# Substitutions in a minibinder against a phasin protein

The target was a phasin protein from Actinomycetota.

Target sequence: MNSTELAPLGGAFSSNGLAQMSGSMQRQAGREIERVQAQALVADTREQGRALLTNTALQNVGALSALEQHLIQVAPIGEARYKHIVDAYAMGAAQAIQRW

Starting minibinder: MEEDLSFFDREDLRELFRDFEESDDDDDDLFEKFFDFVRDFFEKILEAVDKGDLEEVLELHSEMFEAFVEFLQIFARRAEAKE

The two are predicted to dock like this:
């Protein structure tokens, strides 16, 4: 990432004794950086999945809503049922997205 | 039993939709049966969400969407026949 610095261990000092401890601190800092980078990758991957689920749900709700409008015109007696069905899909999809 | 991934076995879905369309049951009873099916389906989706299995979630959502489309059309055909 941009100008990210190894600040926690960036103050490691270069005397011979400190060089040995500094090498151990450098390995520990490397492991910490790898952990943070893995956590950021996991979080980014998770948000990509949520975006995909959201886009899919929006497309599906749009398609169901268009179908609902058509069905109201050709079979109006079922209007309340069509709306309830479409709403149930939208509510369930939203729940899955939020729980993702 | 084959309930893990094949909760939506295509043969089971086709039989379900056939039974819905040909049923002599009152539409309110069919509506409740459909929502029982939907509830069970969404429980499977939420289980996949808890596992973090995005491919399974998307696949189940696709199958759920197709089921909703089919049921809307079946219910509308039954409603139209009563008009």
């Amino acid at each position: 990432m941009n100008s990210t610095e190894l600040a926690p261990l960036g103050g490691a000092f270069s005397s011979n004794g400190l060089a040995q401890m500094s090498g151990s601190m450098q390995r520990q800092a490397g492991r910490e950086i790898e952990r943070v980078q893995a956590q950021a990758l996991v979080a980014d991957t998770r948000e990509q999945g949520r975006a995909l689920l959201t886009n899919t749900a929006l497309q599906n709700v749009g398609a169901l809503s268009a179908l609902e409008q058509h069905l109201i015109q050709v079979a109006p007696i079922g209007e309340a049922r069509y709306k309830h069905i479409v709403d149930a899909y939208a509510m369930g999809a939203a729940q899955a997205i939020q729980r993702w | 039993m084959e309930e893990d991934l094949s909760f939506f076995d295509r043969e089971d879905l086709r039989e379900l939709f056939r039974d819905f369309e040909e049923s002599d049951d009152d539409d309110d009873d069919l509506f409740e049966k459909f929502f029982d099916f939907v509830r069970d389906f969404f429980e499977k989706i939420l289980e996949a969400v808890d596992k973090g299995d995005l491919e399974e979630v998307l696949e189940l959502h696709s199958e759920m969407f197709e089921a909703f489309v089919e049921f809307l059309q079946i219910f509308a055909r039954r409603a139209e026949a009563k008009e």

All structures and binding effects here were predicted by computer, not measured.

## R to K at position 77

Each mutant was compared with the reference, the best design so far, and its substitutions were kept only if it took over that role. We began with R to K at position 77, in the binder's third helix, where arginine made no lasting contact with the target.

Predicted binding was essentially unchanged. Lysine stayed clear of the target too, and it preserved the positive charge.

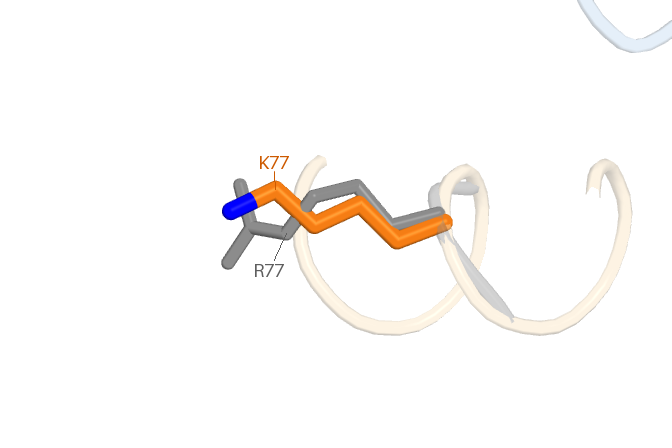
R to K at position 77, with no target residue near enough to draw; close-ups show old side chains in gray, new ones in orange and target residues in blue. Throughout, dashed lines are the polar contacts of just the one model drawn; the discussion ignores those that don't recur across predictions.

## D to E at position 50, A to V at position 79

The binder's D50, in helix 2, formed a salt bridge with target R99, while A79, in helix 3, grazed target I77, G78 and Y82. We made them glutamate and valine.

Predicted affinity held about level. Glutamate kept the bridge, suggesting that either acid could reach the flexible arginine. Valine met target A75, while the binder's F34 and F35 lost some packing.

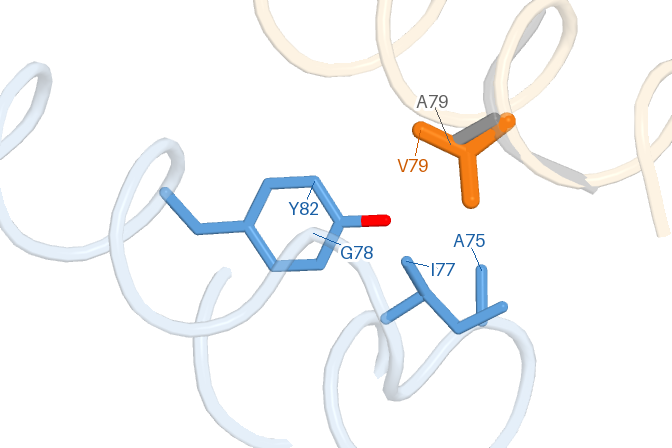
A to V at position 79, with target A75, I77, G78 and Y82.

## F to Y at position 68, F to H at position 71

Both phenylalanines sat in helix 3. F68 lay against target L64, I85, A88 and Y89, whereas F71 had no regular partner on the target.

The pair was predicted to leave binding much as it was. Tyrosine, the same ring with a hydroxyl added, kept those neighbors, and histidine stayed out of the interface.

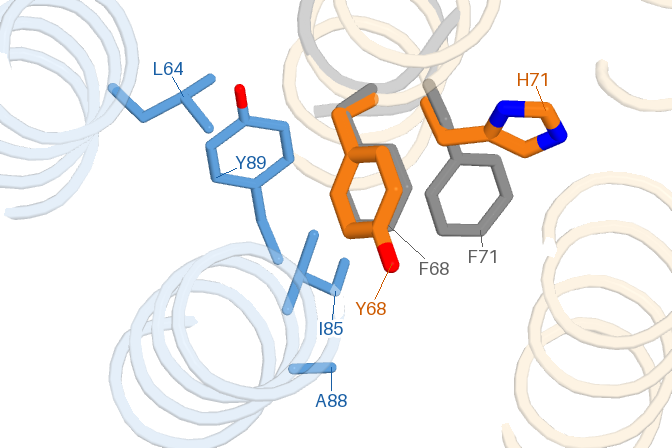
F to Y at position 68 and F to H at position 71, with target L64, I85, A88 and Y89.

## F to L at position 34, L to A at position 54

In helix 2, F34 touched target I85. At the start of helix 3, L54 nestled against target G49, L53 and W100.

Predicted affinity fell sharply, and the mutant could not be placed reliably on the target. Both substitutions removed hydrophobic bulk, a plausible cause, though we could not divide the blame.

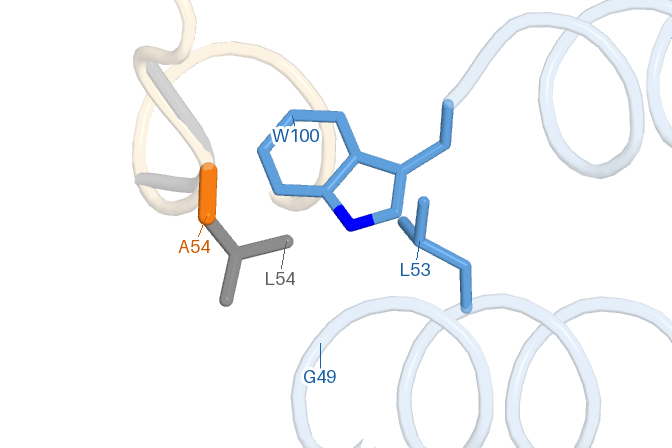
L to A at position 54, overlaid on the reference pose, with target G49, L53 and W100.

## D to S at position 28, L to F at position 58

Here D28, in helix 2, made a salt bridge with target R81, and L58, in helix 3, rested on target L52 and L53.

Predicted binding was much weaker. Serine offered R81 only a hydrogen bond, while phenylalanine kept both leucines and reached target T56. The binder's A76 and E83 also lost packing. The missing charge, the larger ring or both could have been responsible.

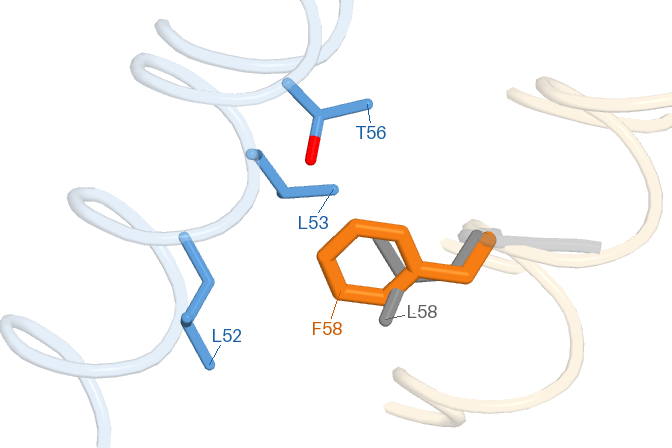
L to F at position 58, with target L52, L53 and T56.

## L to F at position 54, F to I at position 65

We returned to L54 and its target neighbors G49, L53 and W100. Further along helix 3, F65 covered target N60, A63 and L64.

These substitutions were predicted to weaken binding greatly. F54 traded target L53 for L52, I65 lost target A63, and the binder's H61 left target A93. Both side chains remained hydrophobic, so shape was the likelier problem.

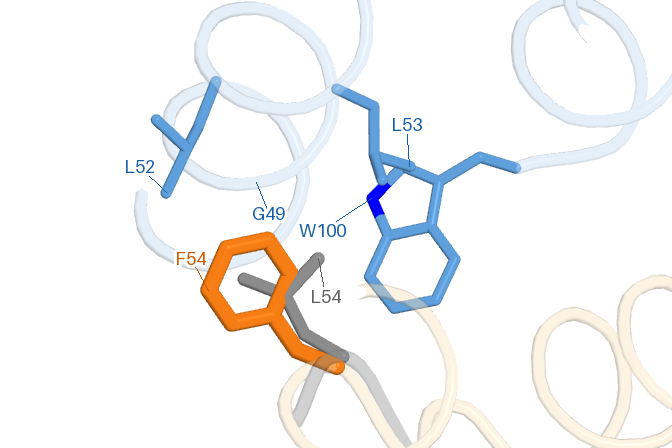
L to F at position 54, with target G49, L52, L53 and W100.

## V to G at position 49, V to L at position 69

V49, late in helix 2, sat against target A96, R99 and W100. V69, in helix 3, only brushed target L64 and L67.

Predicted affinity dropped steeply, and no convincing complex emerged. Glycine removes the side chain and tends to destabilize helices, making it the natural suspect, but the leucine was never tested separately.

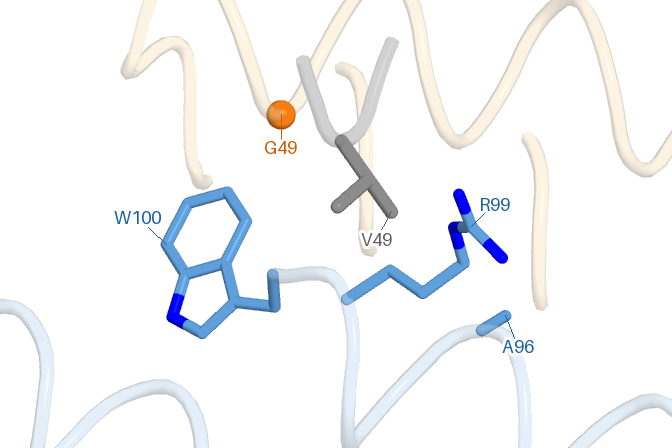
V to G at position 49, with target A96, R99 and W100.

## L to H at position 72

Now consider a single substitution in helix 3. The binder's L72 occupied a hydrophobic patch formed by target L67, L71, Y82 and I85.

With histidine there, predicted affinity was far lower. It kept those neighbors, added target L64 and hydrogen-bonded to the backbone of Y82. Extra contacts were not enough, probably because a rigid, polar ring suited this greasy site poorly.

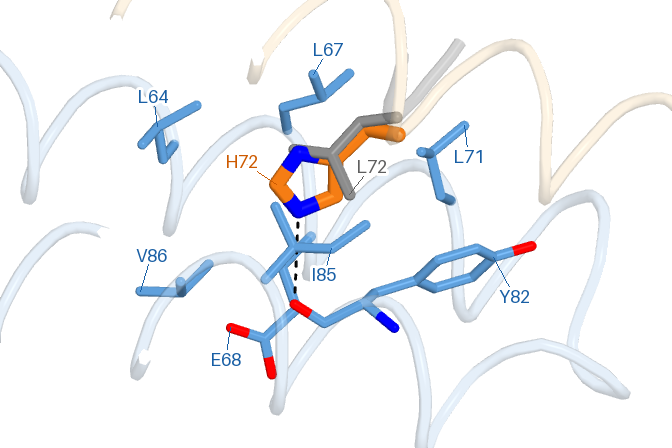
L to H at position 72, with target residues including L64, L67, L71, Y82 and I85.

## L to F at position 72, F to Y at position 75

We next replaced L72, in that same patch, with phenylalanine. One turn along, F75, which skimmed target R81 and Y82, became tyrosine.

Predicted binding was weaker. F72 gained target L64 and V86 but lost Y82, which the new tyrosine contacted. The binder's A76 came away from target L71 and Y82. A ring at 72 may have disturbed the fit, although position 75 could also have contributed.

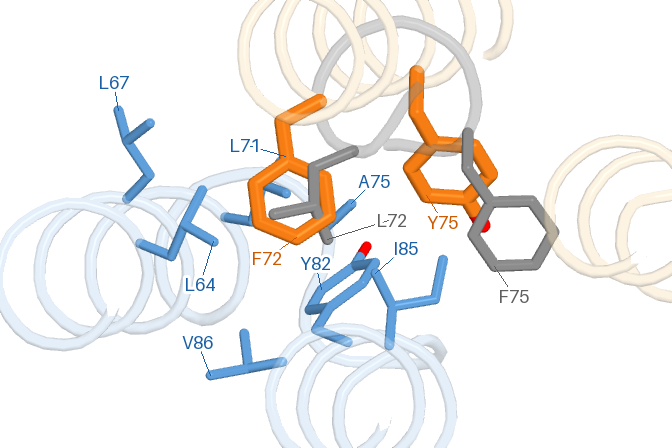
L to F at position 72 and F to Y at position 75, with target residues including L64, L67, L71, Y82, I85 and V86.

## V to I at position 49

This mutant added one carbon to V49, the helix 2 residue facing target A96, R99 and W100.

Predicted affinity hardly moved. Isoleucine kept the same partners, though the binder's L46 lost target Q95 and A96. The site apparently accepted either branched hydrophobic side chain.

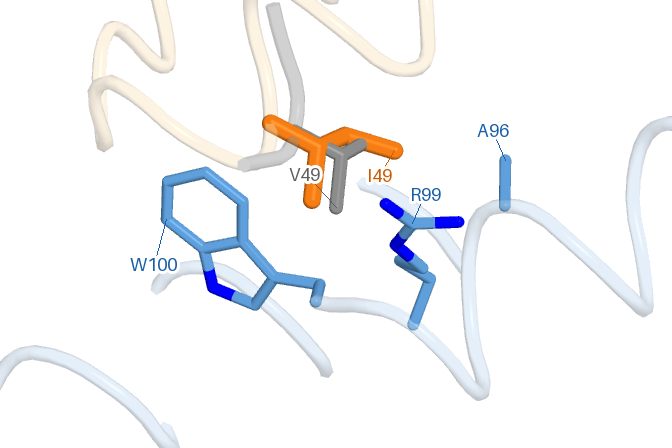
V to I at position 49, with target A96, R99 and W100.

## A to W at position 76

The binder's small A76, in helix 3, was tucked against target L71 and Y82.

Tryptophan was predicted to weaken binding. It reached target L67, H70 and V74 and kept L71, but lost Y82, and the binder's F34, L46 and E83 gave up some packing. The broad, rigid ring may have shifted how the helices sat.

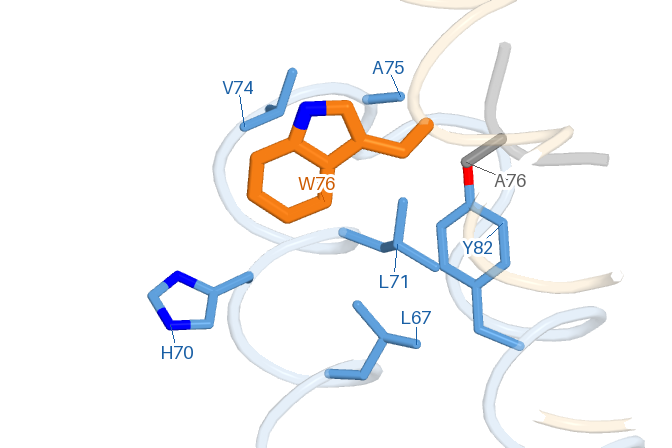
A to W at position 76, with target L67, H70, L71, V74, A75 and Y82.

## M to K at position 64, F to Y at position 68

Both positions faced target Y89 from helix 3. M64 leaned on that ring, and F68 also touched target L64, I85 and A88.

Predicted affinity increased, and this mutant became the reference. Both new residues kept the old partners. The binder's F42, F65 and L72 gained target Q95, Y89 and V86, respectively, while L46 and H61 lost contacts. Lysine can lay its chain along an aromatic ring with its charge exposed, which may have helped. Y68 had looked neutral earlier, but alongside another substitution, so the credit stayed with the pair.

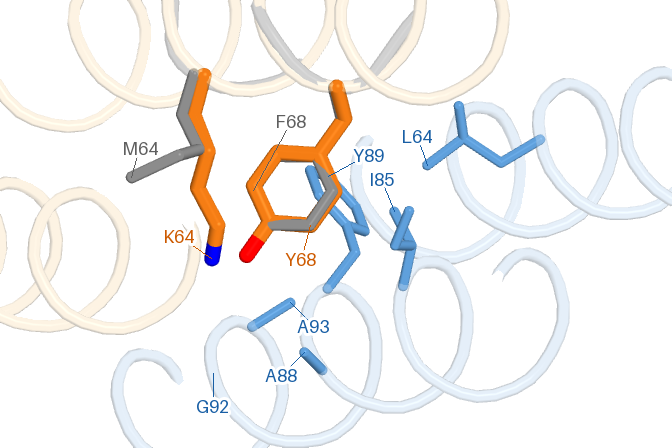
M to K at position 64 and F to Y at position 68, with target L64, I85, A88, Y89, G92 and A93.

## L to P at position 58

With K64 and Y68 in place, we revisited L58, which met target L52 and L53 from within helix 3.

Predicted binding was drastically weaker, with no dependable pose. Proline lacks the backbone hydrogen a helix needs, so it probably distorted the helix as well as removing leucine's packing.

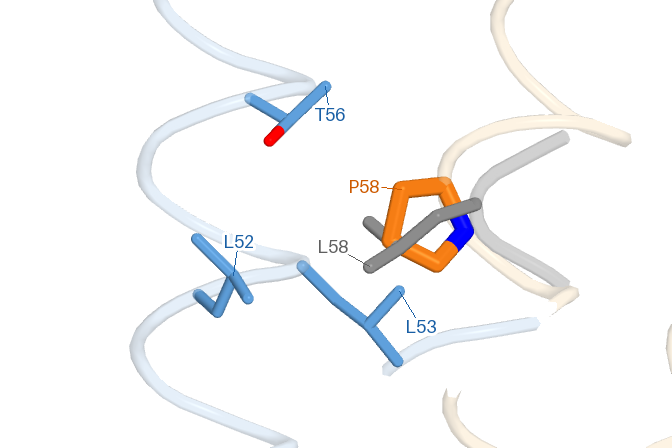
L to P at position 58, overlaid on the reference pose, with target L52, L53 and T56.

## D to S at position 53, L to K at position 72

The binder's D53, in the loop before helix 3, lightly touched target W100. L72 now contacted target L67, L71, Y82, I85 and V86.

Predicted affinity decreased severely, and the binding arrangement was uncertain. Burying a charge among those residues would be costly, in keeping with the histidine result, though serine's part was unknown.

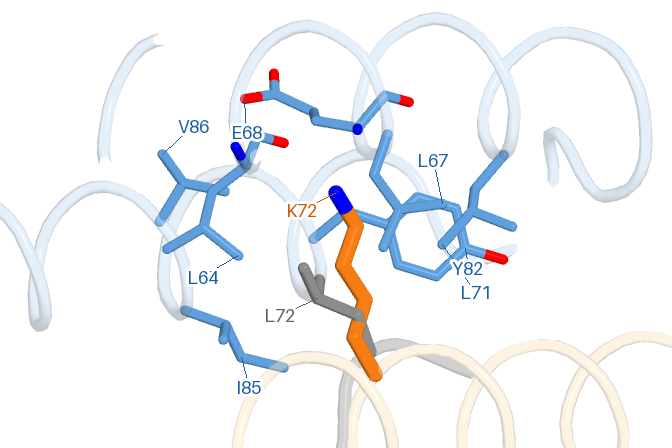
L to K at position 72, overlaid on the reference pose, with target residues including L67, L71, Y82, I85 and V86.

## F to M at position 31

Over in helix 2, F31 pressed against target R81, H84 and I85.

Methionine was predicted to strengthen binding, and this mutant became the reference. Its partners were identical, so the contacts did not explain the gain. Perhaps a flexible chain settled among them more easily than a ring.

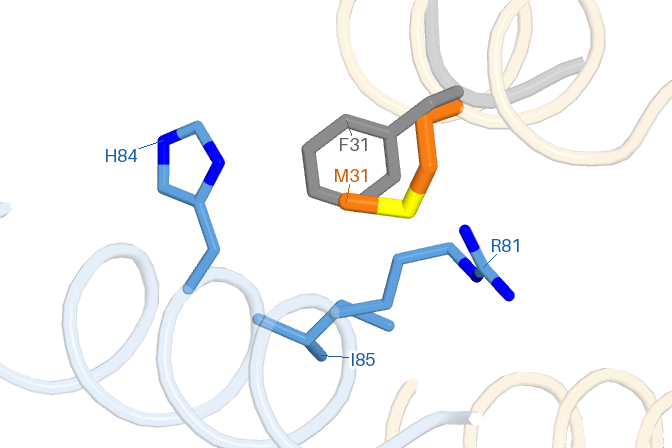
F to M at position 31, with target R81, H84 and I85.

## F to K at position 65, E to K at position 80

In helix 3 of the reference, now carrying M31, K64 and Y68, F65 touched target N60, A63, L64 and Y89, and E80 touched target A75.

Predicted binding stayed about the same. K65 retained only N60 and Y89, while K80 hydrogen-bonded to the backbone of target V74. Either the ring at 65 was dispensable or gains elsewhere offset its loss.

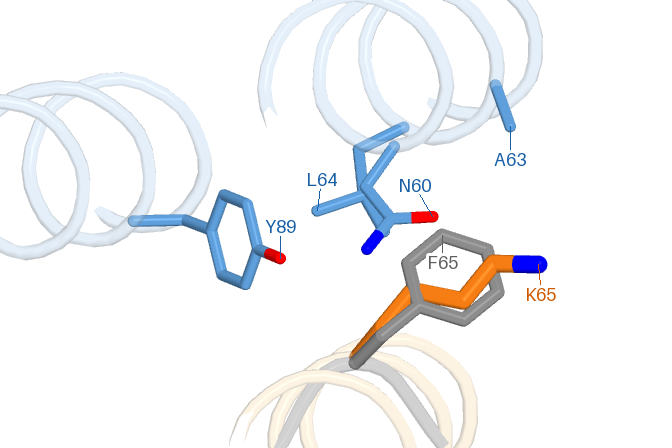
F to K at position 65, with target N60, A63, L64 and Y89.

## Y to W at position 68

We enlarged the binder's Y68, which at this point lay against target L64, I85 and Y89.

There was little change in predicted affinity. Tryptophan kept those partners and hydrogen-bonded to the backbone of I85, while the binder's F35 lost target A88. This site seemed to have room for different rings.

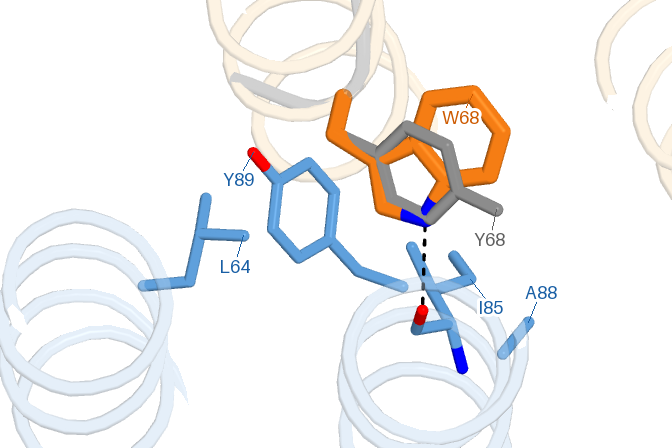
Y to W at position 68, with target L64, I85, A88 and Y89.

## Y to M at position 68, A to R at position 76

This mutant changed both Y68, beside target L64, I85 and Y89, and A76, beside target L71 and Y82.

Predicted affinity was again similar. Methionine kept tyrosine's partners, so a ring appeared optional. Arginine retained L71 and Y82 and added target A75, perhaps bending aside where tryptophan could not.

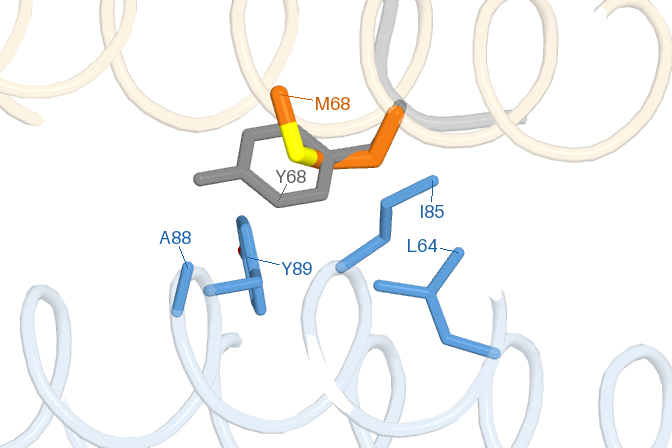
Y to M at position 68, with target L64, I85, A88 and Y89.

## What this target wants

The best design carried F to M at position 31, M to K at position 64 and F to Y at position 68. Its modelled interface was confident, and its predicted binding was far stronger than the starting design's.

Final sequence: MEEDLSFFDREDLRELFRDFEESDDDDDDLMEKFFDFVRDFFEKILEAVDKGDLEEVLELHSEKFEAYVEFLQIFARRAEAKE

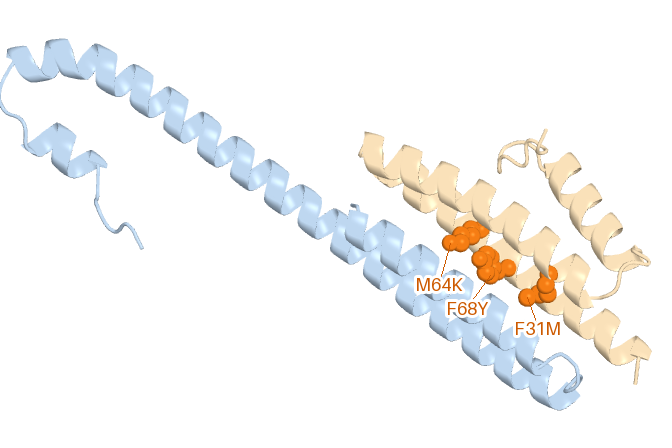
The final complex, with the target in pale blue, the binder in pale orange and side chains that differ from the start as orange spheres.

The predictions favored hydrophobic packing from helices 2 and 3, flanked by binder acids: D27 and D28 at target R81, and aspartate or glutamate at 50 facing target R99. Leucine was preferred at 72, in the patch around target L67, L71, Y82 and I85. The results also argued for keeping leucine at 54 and 58, near target L53, and valine or isoleucine at 49, near target W100, although much of that evidence came from paired substitutions.

Methionine was favored at 31, as was K64 together with Y68 against target Y89. Position 68 accepted several large, mostly hydrophobic side chains. The predictions discouraged polar or charged residues at 72, tryptophan at 76, proline or glycine in the contacting helices, and smaller side chains at the hydrophobic anchors 49 and 54. Touching more of the target did not by itself raise predicted affinity.